The binder covered a surface of a peptidase A1 domain-containing protein from Opisthorchiidae where an exposed strand ran beside a short helix and several loops. This surface offered backbone groups for hydrogen bonding, a nonpolar patch and some acidic side chains.

Target sequence: MMVSVDVGRATWKIYVLRLSTSERLISSKAFSATLDSSTWLNKASVNRARVINTALGATLSGNLYVVDCNKVEQLPALIIAMQGVELNLTPQQYIQKDELQGQTRCFSSIVPDPDIKTERMTLGMTFLEHFITMFDQQEKKVGFKPRVC

Starting minibinder, 73 residues: MEFDPELIKSALSVASSFLGRKVDDLVPLPLQVFRLKDYSAVVFLRFRQGGRKRYAHVAVKKGEKKPTLVKVQ

Computed backbone of the complex, before any changes:
Amino acid sequence: MMVSVDVGRATWKIYVLRLSTSERLISSKAFSATLDSSTWLNKASVNRARVINTALGATLSGNLYVVDCNKVEQLPALIIAMQGVELNLTPQQYIQKDELQGQTRCFSSIVPDPDIKTERMTLGMTFLEHFITMFDQQEKKVGFKPRVC
Amino acid sequence: MEFDPELIKSALSVASSFLGRKVDDLVPLPLQVFRLKDYSAVVFLRFRQGGRKRYAHVAVKKGEKKPTLVKVQ
């Protein structure tokens, strides 16, 4: 049994200056994003999710944007630029896999949320797990570090 | 800047016991959250169940040393 209140939740607002792939610009207009450790997938408005996922080469199937699992390695990187920091997500990082009845499905971790009416985004655990991120609620600080392998 | 390895070890033990999973099935994530209203730290662990990724949140209350599993998503 789990405590369902905001226990262990961390949310912070960052300002994204530019969003692009390794092949094209998606948005040069700045927007806010919430980093939310209590959210699994990344969320955007229906329109923004469509624009991002189309640029990544994914196609809507039901409520998820899917890709051919054999072509994941060929997809472009997703590039998130902030003041003084540029974060790159490889397709292996932004595409999720699941298996249902022996069938592998590959889908984008960036999902449409009809409750989001603005151009903001929520970045969840599927984003956060790829970066060394430190949240300090008392000092109101957040930091990103690339992973060192 | 370095994470406390004792906290990570304790979090793995607590999650392993609670979830009935071996420690080797749990991957500690580099994301750590500090100094929340009620907690001094939260450790995040990734595992797989039914072919999908799951995340366990293991938190330490302020003034205590032993972590507890507080959420699975």

All structures were computer models, and effects on binding were predicted from them, not measured. Each mutant was built from, and compared with, the best binder so far, called the parent sequence.

## Mutant 1

Changing P to Q at position 30, R to K at position 35 and H to Y at position 57 was predicted to be deleterious. In the parent sequence, P30 rested against target I132, R35 formed a salt bridge with target D136, and H57 only grazed the surface. Lysine kept the positive charge, but the mutant could not be placed reliably, leaving the cause unclear.

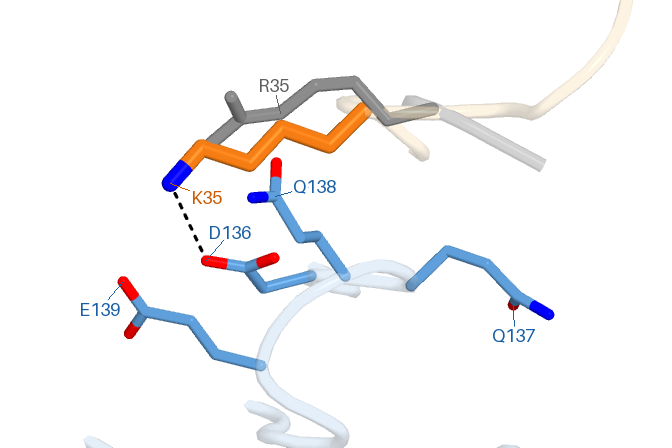
R to K at position 35 near target D136 and Q138, with the old side chain gray, the new one orange and target residues blue. Here and below, any dashes link polar atoms that lie close in one sampled model; the discussion ignores those that don't recur across predictions.

## Mutant 2

With F to V at position 34, Y to S at position 55 and K to Y at position 71, the modelled interaction got weaker. Binder F34 had bonded through its backbone, and K71 was peripheral. Binder Y55 had lain against target W40 and M125 and hydrogen-bonded to E129. Serine was probably too small to replace it, though no dependable model showed this.

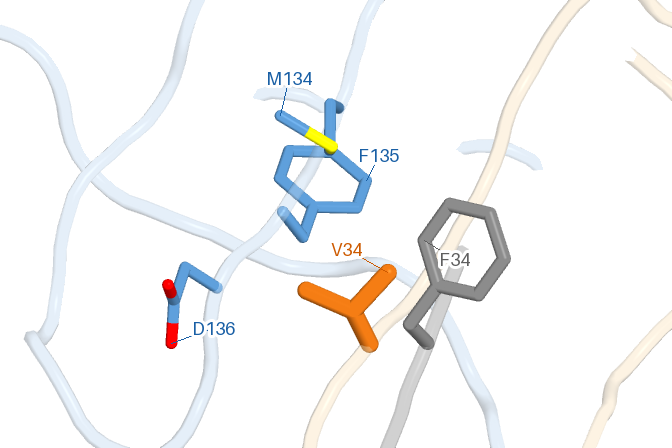
F to V at position 34, beside target M134, F135 and D136.

## Mutant 3

The mutations L to F at position 31, R to H at position 52 and K to Q at position 71 weakened the modelled interaction. Binder L31 had nestled among target M125, L128, T133 and F135, while binder R52 leaned on target W40. A rigid ring may have fitted leucine's site poorly, but the new arrangement was too uncertain to tell.

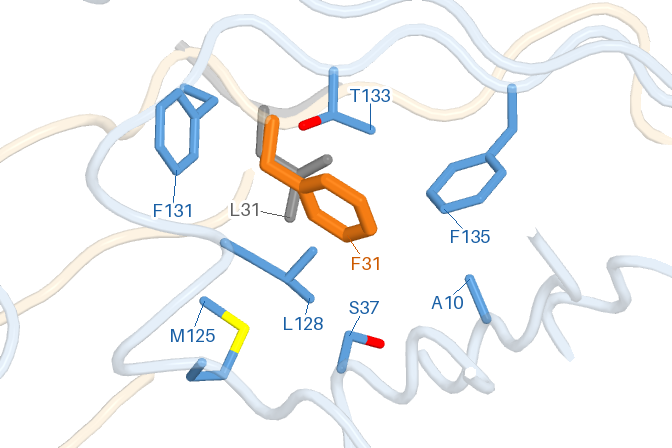
L to F at position 31, among target M125, L128, T133 and F135.

## Mutant 4

Together, L to G at position 31, Q to A at position 32 and K to R at position 53 were predicted to be deleterious. The binder shifted: G31 lacked leucine's nonpolar packing, and A32 lost the backbone hydrogen bonds to target T133 and F135. Binder R53 still reached target Q96, but the salt bridge to target E129 disappeared. Any of these losses could have contributed.

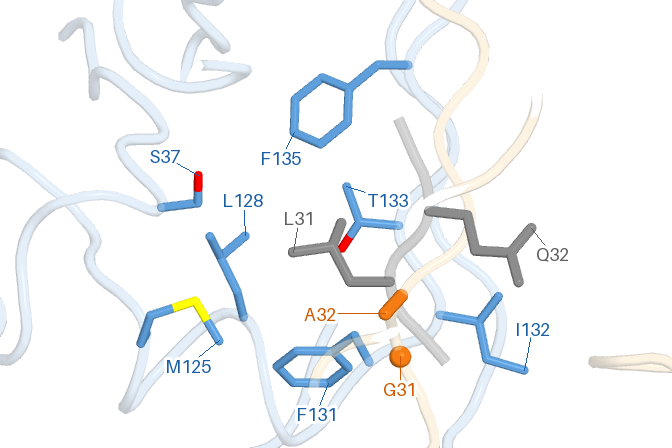
L to G at position 31 and Q to A at position 32, near target M125, L128, T133 and F135.

## Mutant 5

After L to F at position 29 and Y to G at position 55, the modelled interaction got much weaker. Both original residues had touched target E129. No trustworthy placement emerged, but glycine could supply neither tyrosine's broad ring nor its hydroxyl, a plausible cost. The starting design remained the parent sequence.

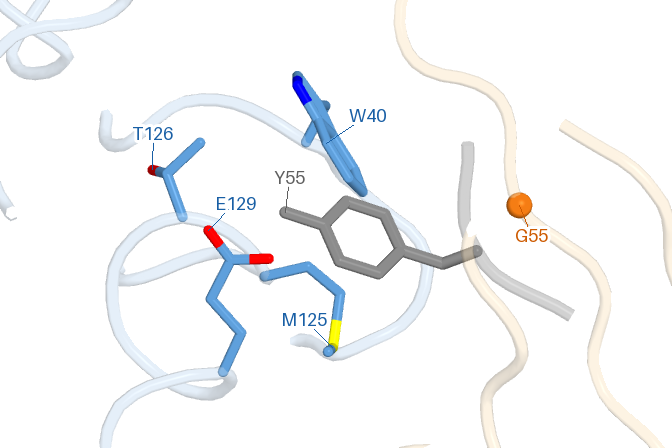
Y to G at position 55, with target W40, M125, T126 and E129.

## Mutant 6

Changing L to H at position 31, Q to M at position 32 and L to N at position 36 was predicted to be beneficial. Roles moved along the binder's chain. M32 took over L31's contact with target M125 and L128, and binder V33 inherited Q32's backbone bonds to target T133 and F135. Binder H31 now lay against target I132 and R147 and hydrogen-bonded to the backbone of E129 and T133. Binder N36, like leucine, touched target Q137.

The combination apparently added polar bonds while keeping the nonpolar patch covered. All three mutations were carried forward.

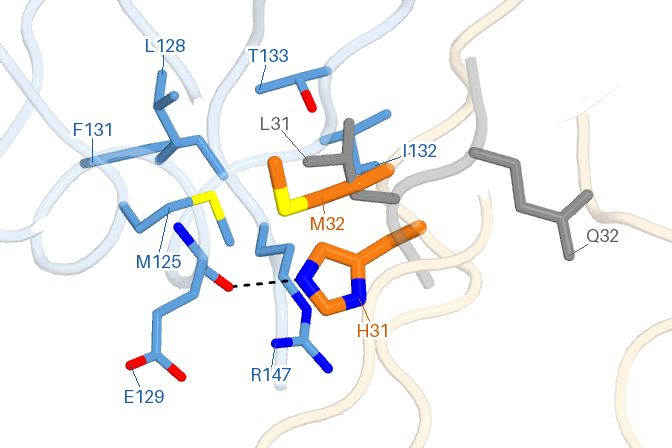
L to H at position 31 and Q to M at position 32 near target M125, L128, I132 and R147, with the old binder overlaid on the new pose.

## Mutant 7

The set of F to L at position 44, K to I at position 62 and Q to R at position 73 was predicted to be strongly deleterious. Binder F44 had covered target S37 and M125, binder Q73 had hydrogen-bonded to the backbone of target S38, and binder K62 made little contact. Losing the ring or adding a long charged group might have hurt, but no reliable complex distinguished these possibilities.

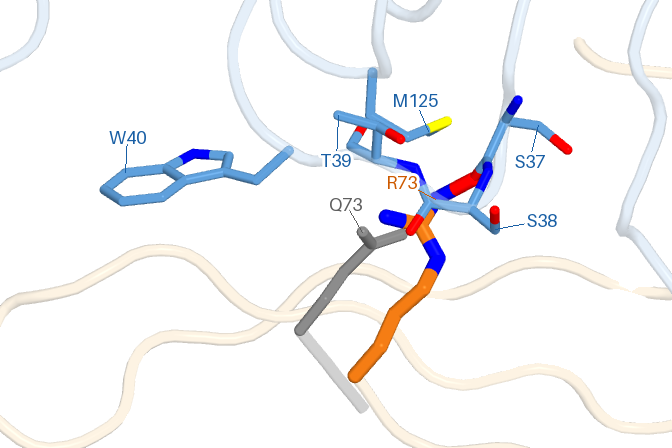
Q to R at position 73, near target S38, T39, W40 and M125.

## Mutant 8

With F to E at position 34, L to I at position 45 and Q to I at position 73, the modelled interaction got stronger. Binder I73 gave up glutamine's hydrogen bond and settled against target S38, T39 and M125, plausibly extending the nonpolar contact. Binder E34 stayed against target F135 and hydrogen-bonded to target S37, while position 45 remained off the interface. Binder H57 and K71 also gained hydrogen bonds to that target loop. All three mutations entered the parent sequence.

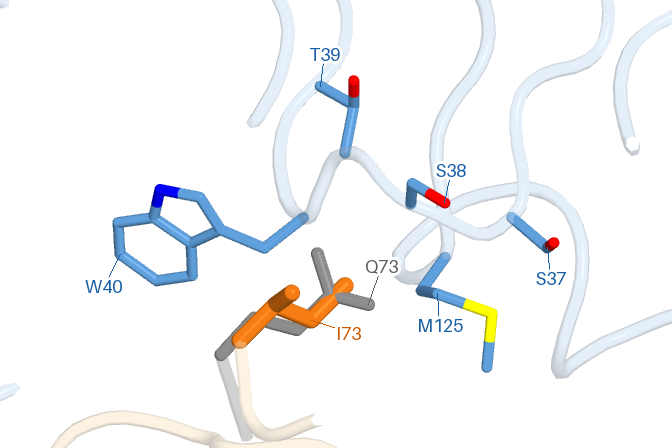
Q to I at position 73, near target S38, T39, W40 and M125.

## Mutant 9

Pairing R to L at position 21 with K to Y at position 37 strengthened the modelled interaction. Position 21 had no lasting target contact before or after. Binder K37 had only brushed target Q137, whereas tyrosine lay against target Q137 and Q138 and made backbone-mediated hydrogen bonds with Q137. This foothold may have outweighed the loss of hydrogen bonds from binder E34 and K71. Both mutations were kept.

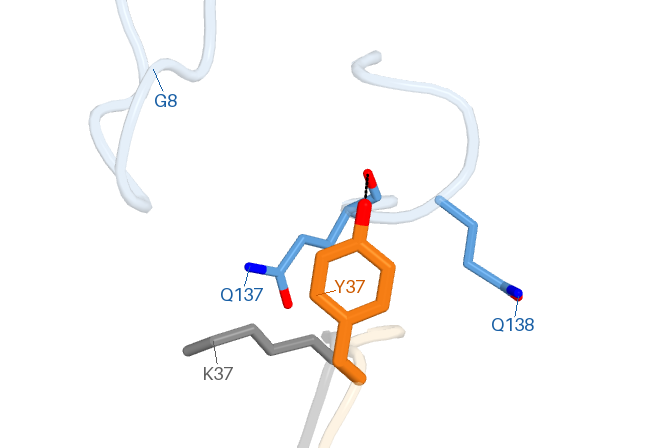
K to Y at position 37, beside target Q137 and Q138.

## Mutant 10

Introducing H to A at position 31 and I to R at position 73 made the modelled interaction much weaker. Alanine lost histidine's hydrogen bonds, and arginine retained only target S38 among isoleucine's partners. The binder moved, and its M32 left target M125 and L128. Arginine at position 73 had also appeared in mutant 7, suggesting a poor fit, although it was never tested alone.

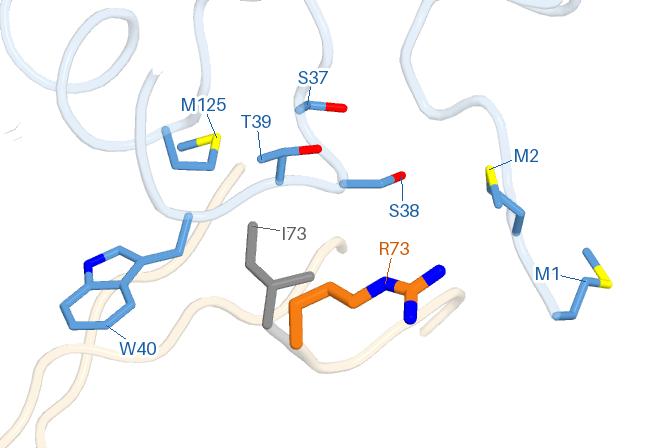
I to R at position 73, near target S38, T39 and M125.

## Mutant 11

The mutations M to A at position 32, Y to K at position 37 and K to R at position 53 were predicted to be highly deleterious. Binder A32 no longer reached target M125 and L128, binder K37 made no stable contact, and binder H31 lost its hydrogen bonds. Since binder R53 preserved the salt bridge to target E129, the other two mutations seemed likelier causes.

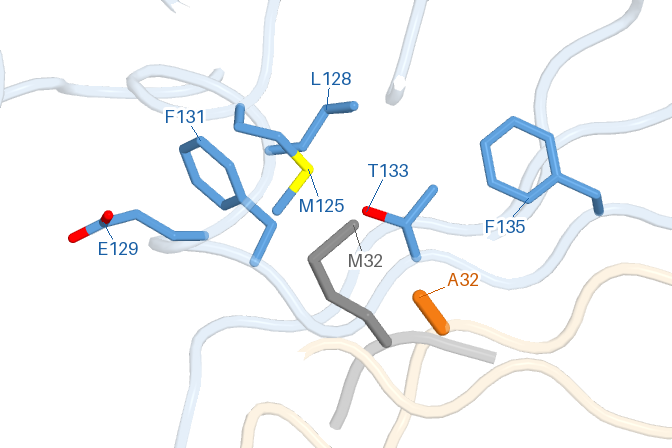
M to A at position 32, near target M125, L128 and T133.

## Mutant 12

Combining M to E at position 32, R to S at position 46 and Y to F at position 55 greatly weakened the modelled interaction. In a shifted complex, binder E32 paired with target K145, away from the nonpolar patch, where a charge would probably be costly to bury. Target E129 lost its salt bridge to binder position 46 and its hydrogen bond to position 55, although phenylalanine preserved most of the ring packing.

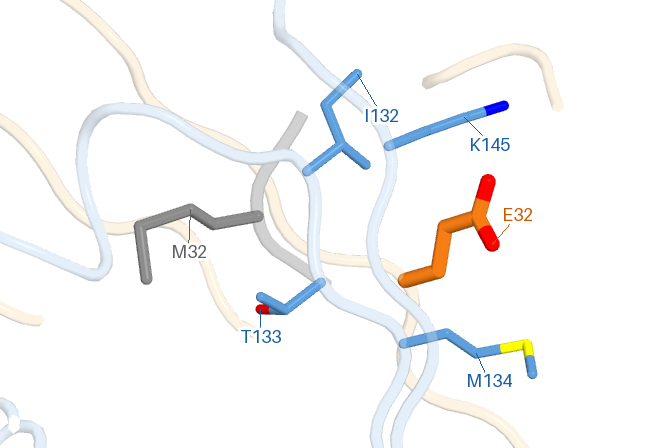
M to E at position 32 near target T133, M134 and K145, with the old binder overlaid on the new pose.

## Mutant 13

Changing M to L at position 32, Y to Q at position 37 and R to M at position 52 was predicted to be deleterious. Binder L32 still covered target M125 and L128, and binder M52 still met target W40. Binder Q37, however, only skimmed target Q137, making the missing tyrosine the most visible candidate for the decline.

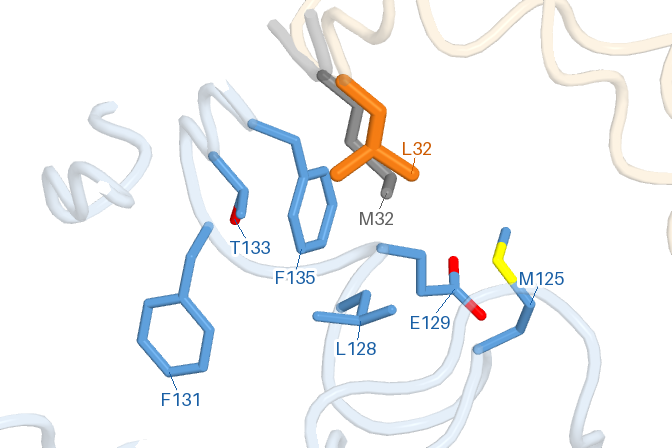
M to L at position 32, near target M125, L128 and T133.

## Mutant 14

With Y to F at position 37, G to V at position 51 and Y to I at position 55, the modelled interaction got far weaker. Binder F37 kept only some of tyrosine's contacts, and V51 lost glycine's backbone bond to target E99. Binder I55 touched target M125 but no longer W40, T126 or E129. As with the other replacements here, this suggested that both ring and hydroxyl were useful.

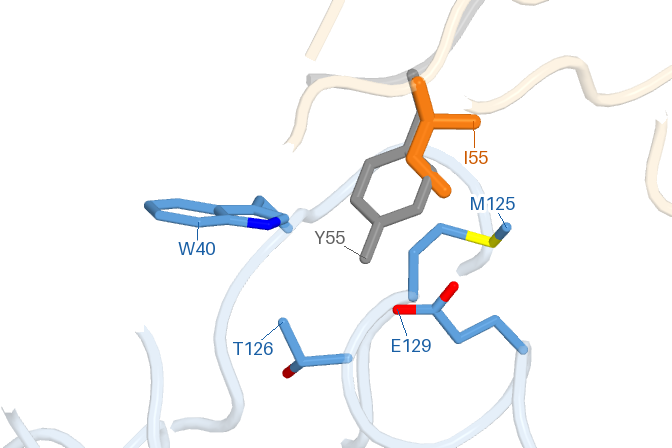
Y to I at position 55, with target W40, M125, T126 and E129.

## Mutant 15

A mutant carrying E to V at position 34, R to Q at position 35 and R to I at position 48 had a weaker modelled interaction. Binder V34 still touched target F135. Neutral Q35 lost the salt bridge to target D136 and the backbone bond to target Q137, while binder I48 lost arginine's bond to the backbone of target K97. These polar losses offered a likely explanation.

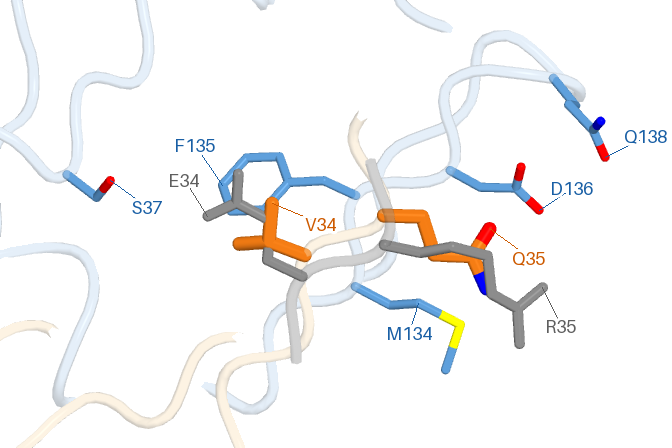
R to Q at position 35 and E to V at position 34, near target S37, F135 and D136.

## Mutant 16

Together, V to S at position 33, R to M at position 35 and R to W at position 52 were predicted to be strongly deleterious. The strand pairing survived, and binder W52 still met target W40. However, binder S33 lost contact with target M134, and uncharged M35 could not pair with target D136. Backbone bonding alone was apparently insufficient, though the contacts did not fully explain so large a drop.

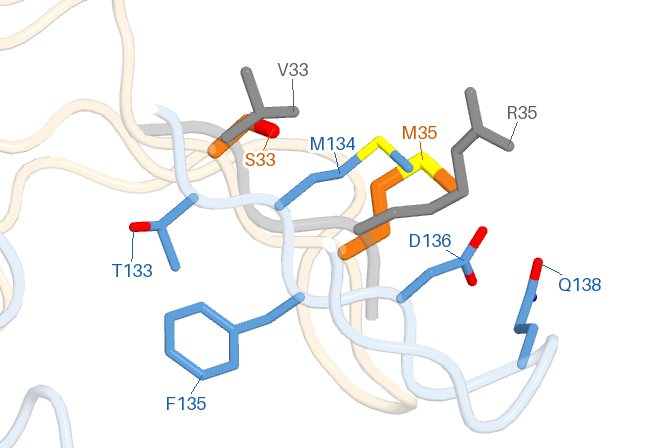
R to M at position 35 and V to S at position 33, along target T133 to D136.

## The resulting design and its lessons

Mutant 9 was the best design overall, with a much stronger modelled interaction than the starting binder. It combined the mutations of mutants 6, 8 and 9.

Final sequence: MEFDPELIKSALSVASSFLGLKVDDLVPLPHMVERNYDYSAVVFIRFRQGGRKRYAHVAVKKGEKKPTLVKVI

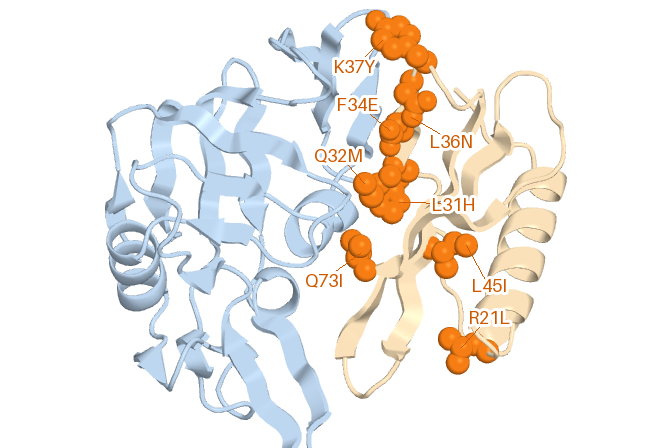
The final complex, with the target pale blue, the binder pale orange and side chains that differ from the start as orange spheres.

Because mutations always came in groups, preferences at single positions remained inferences. The predictions favored a binder strand paired, through the backbone of V33 and R35, with target T133, F135 and Q137. Along it they favored histidine at position 31 for hydrogen bonding, a long nonpolar methionine at 32 for target M125 and L128, valine at 33 for target M134, arginine at 35 for target D136, and tyrosine at 37 for target Q137 and Q138.

On the binder's other strands, they favored F44 and I73 against target M125, tyrosine at 55 spanning target W40 and E129, and positive side chains at 46 and 53 facing target E129. They disfavored mutants with tiny residues at 31, 32 or 55, a negative charge at 32, a neutral residue at 35, arginine at 73, or replacements for the tyrosines at 37 and 55.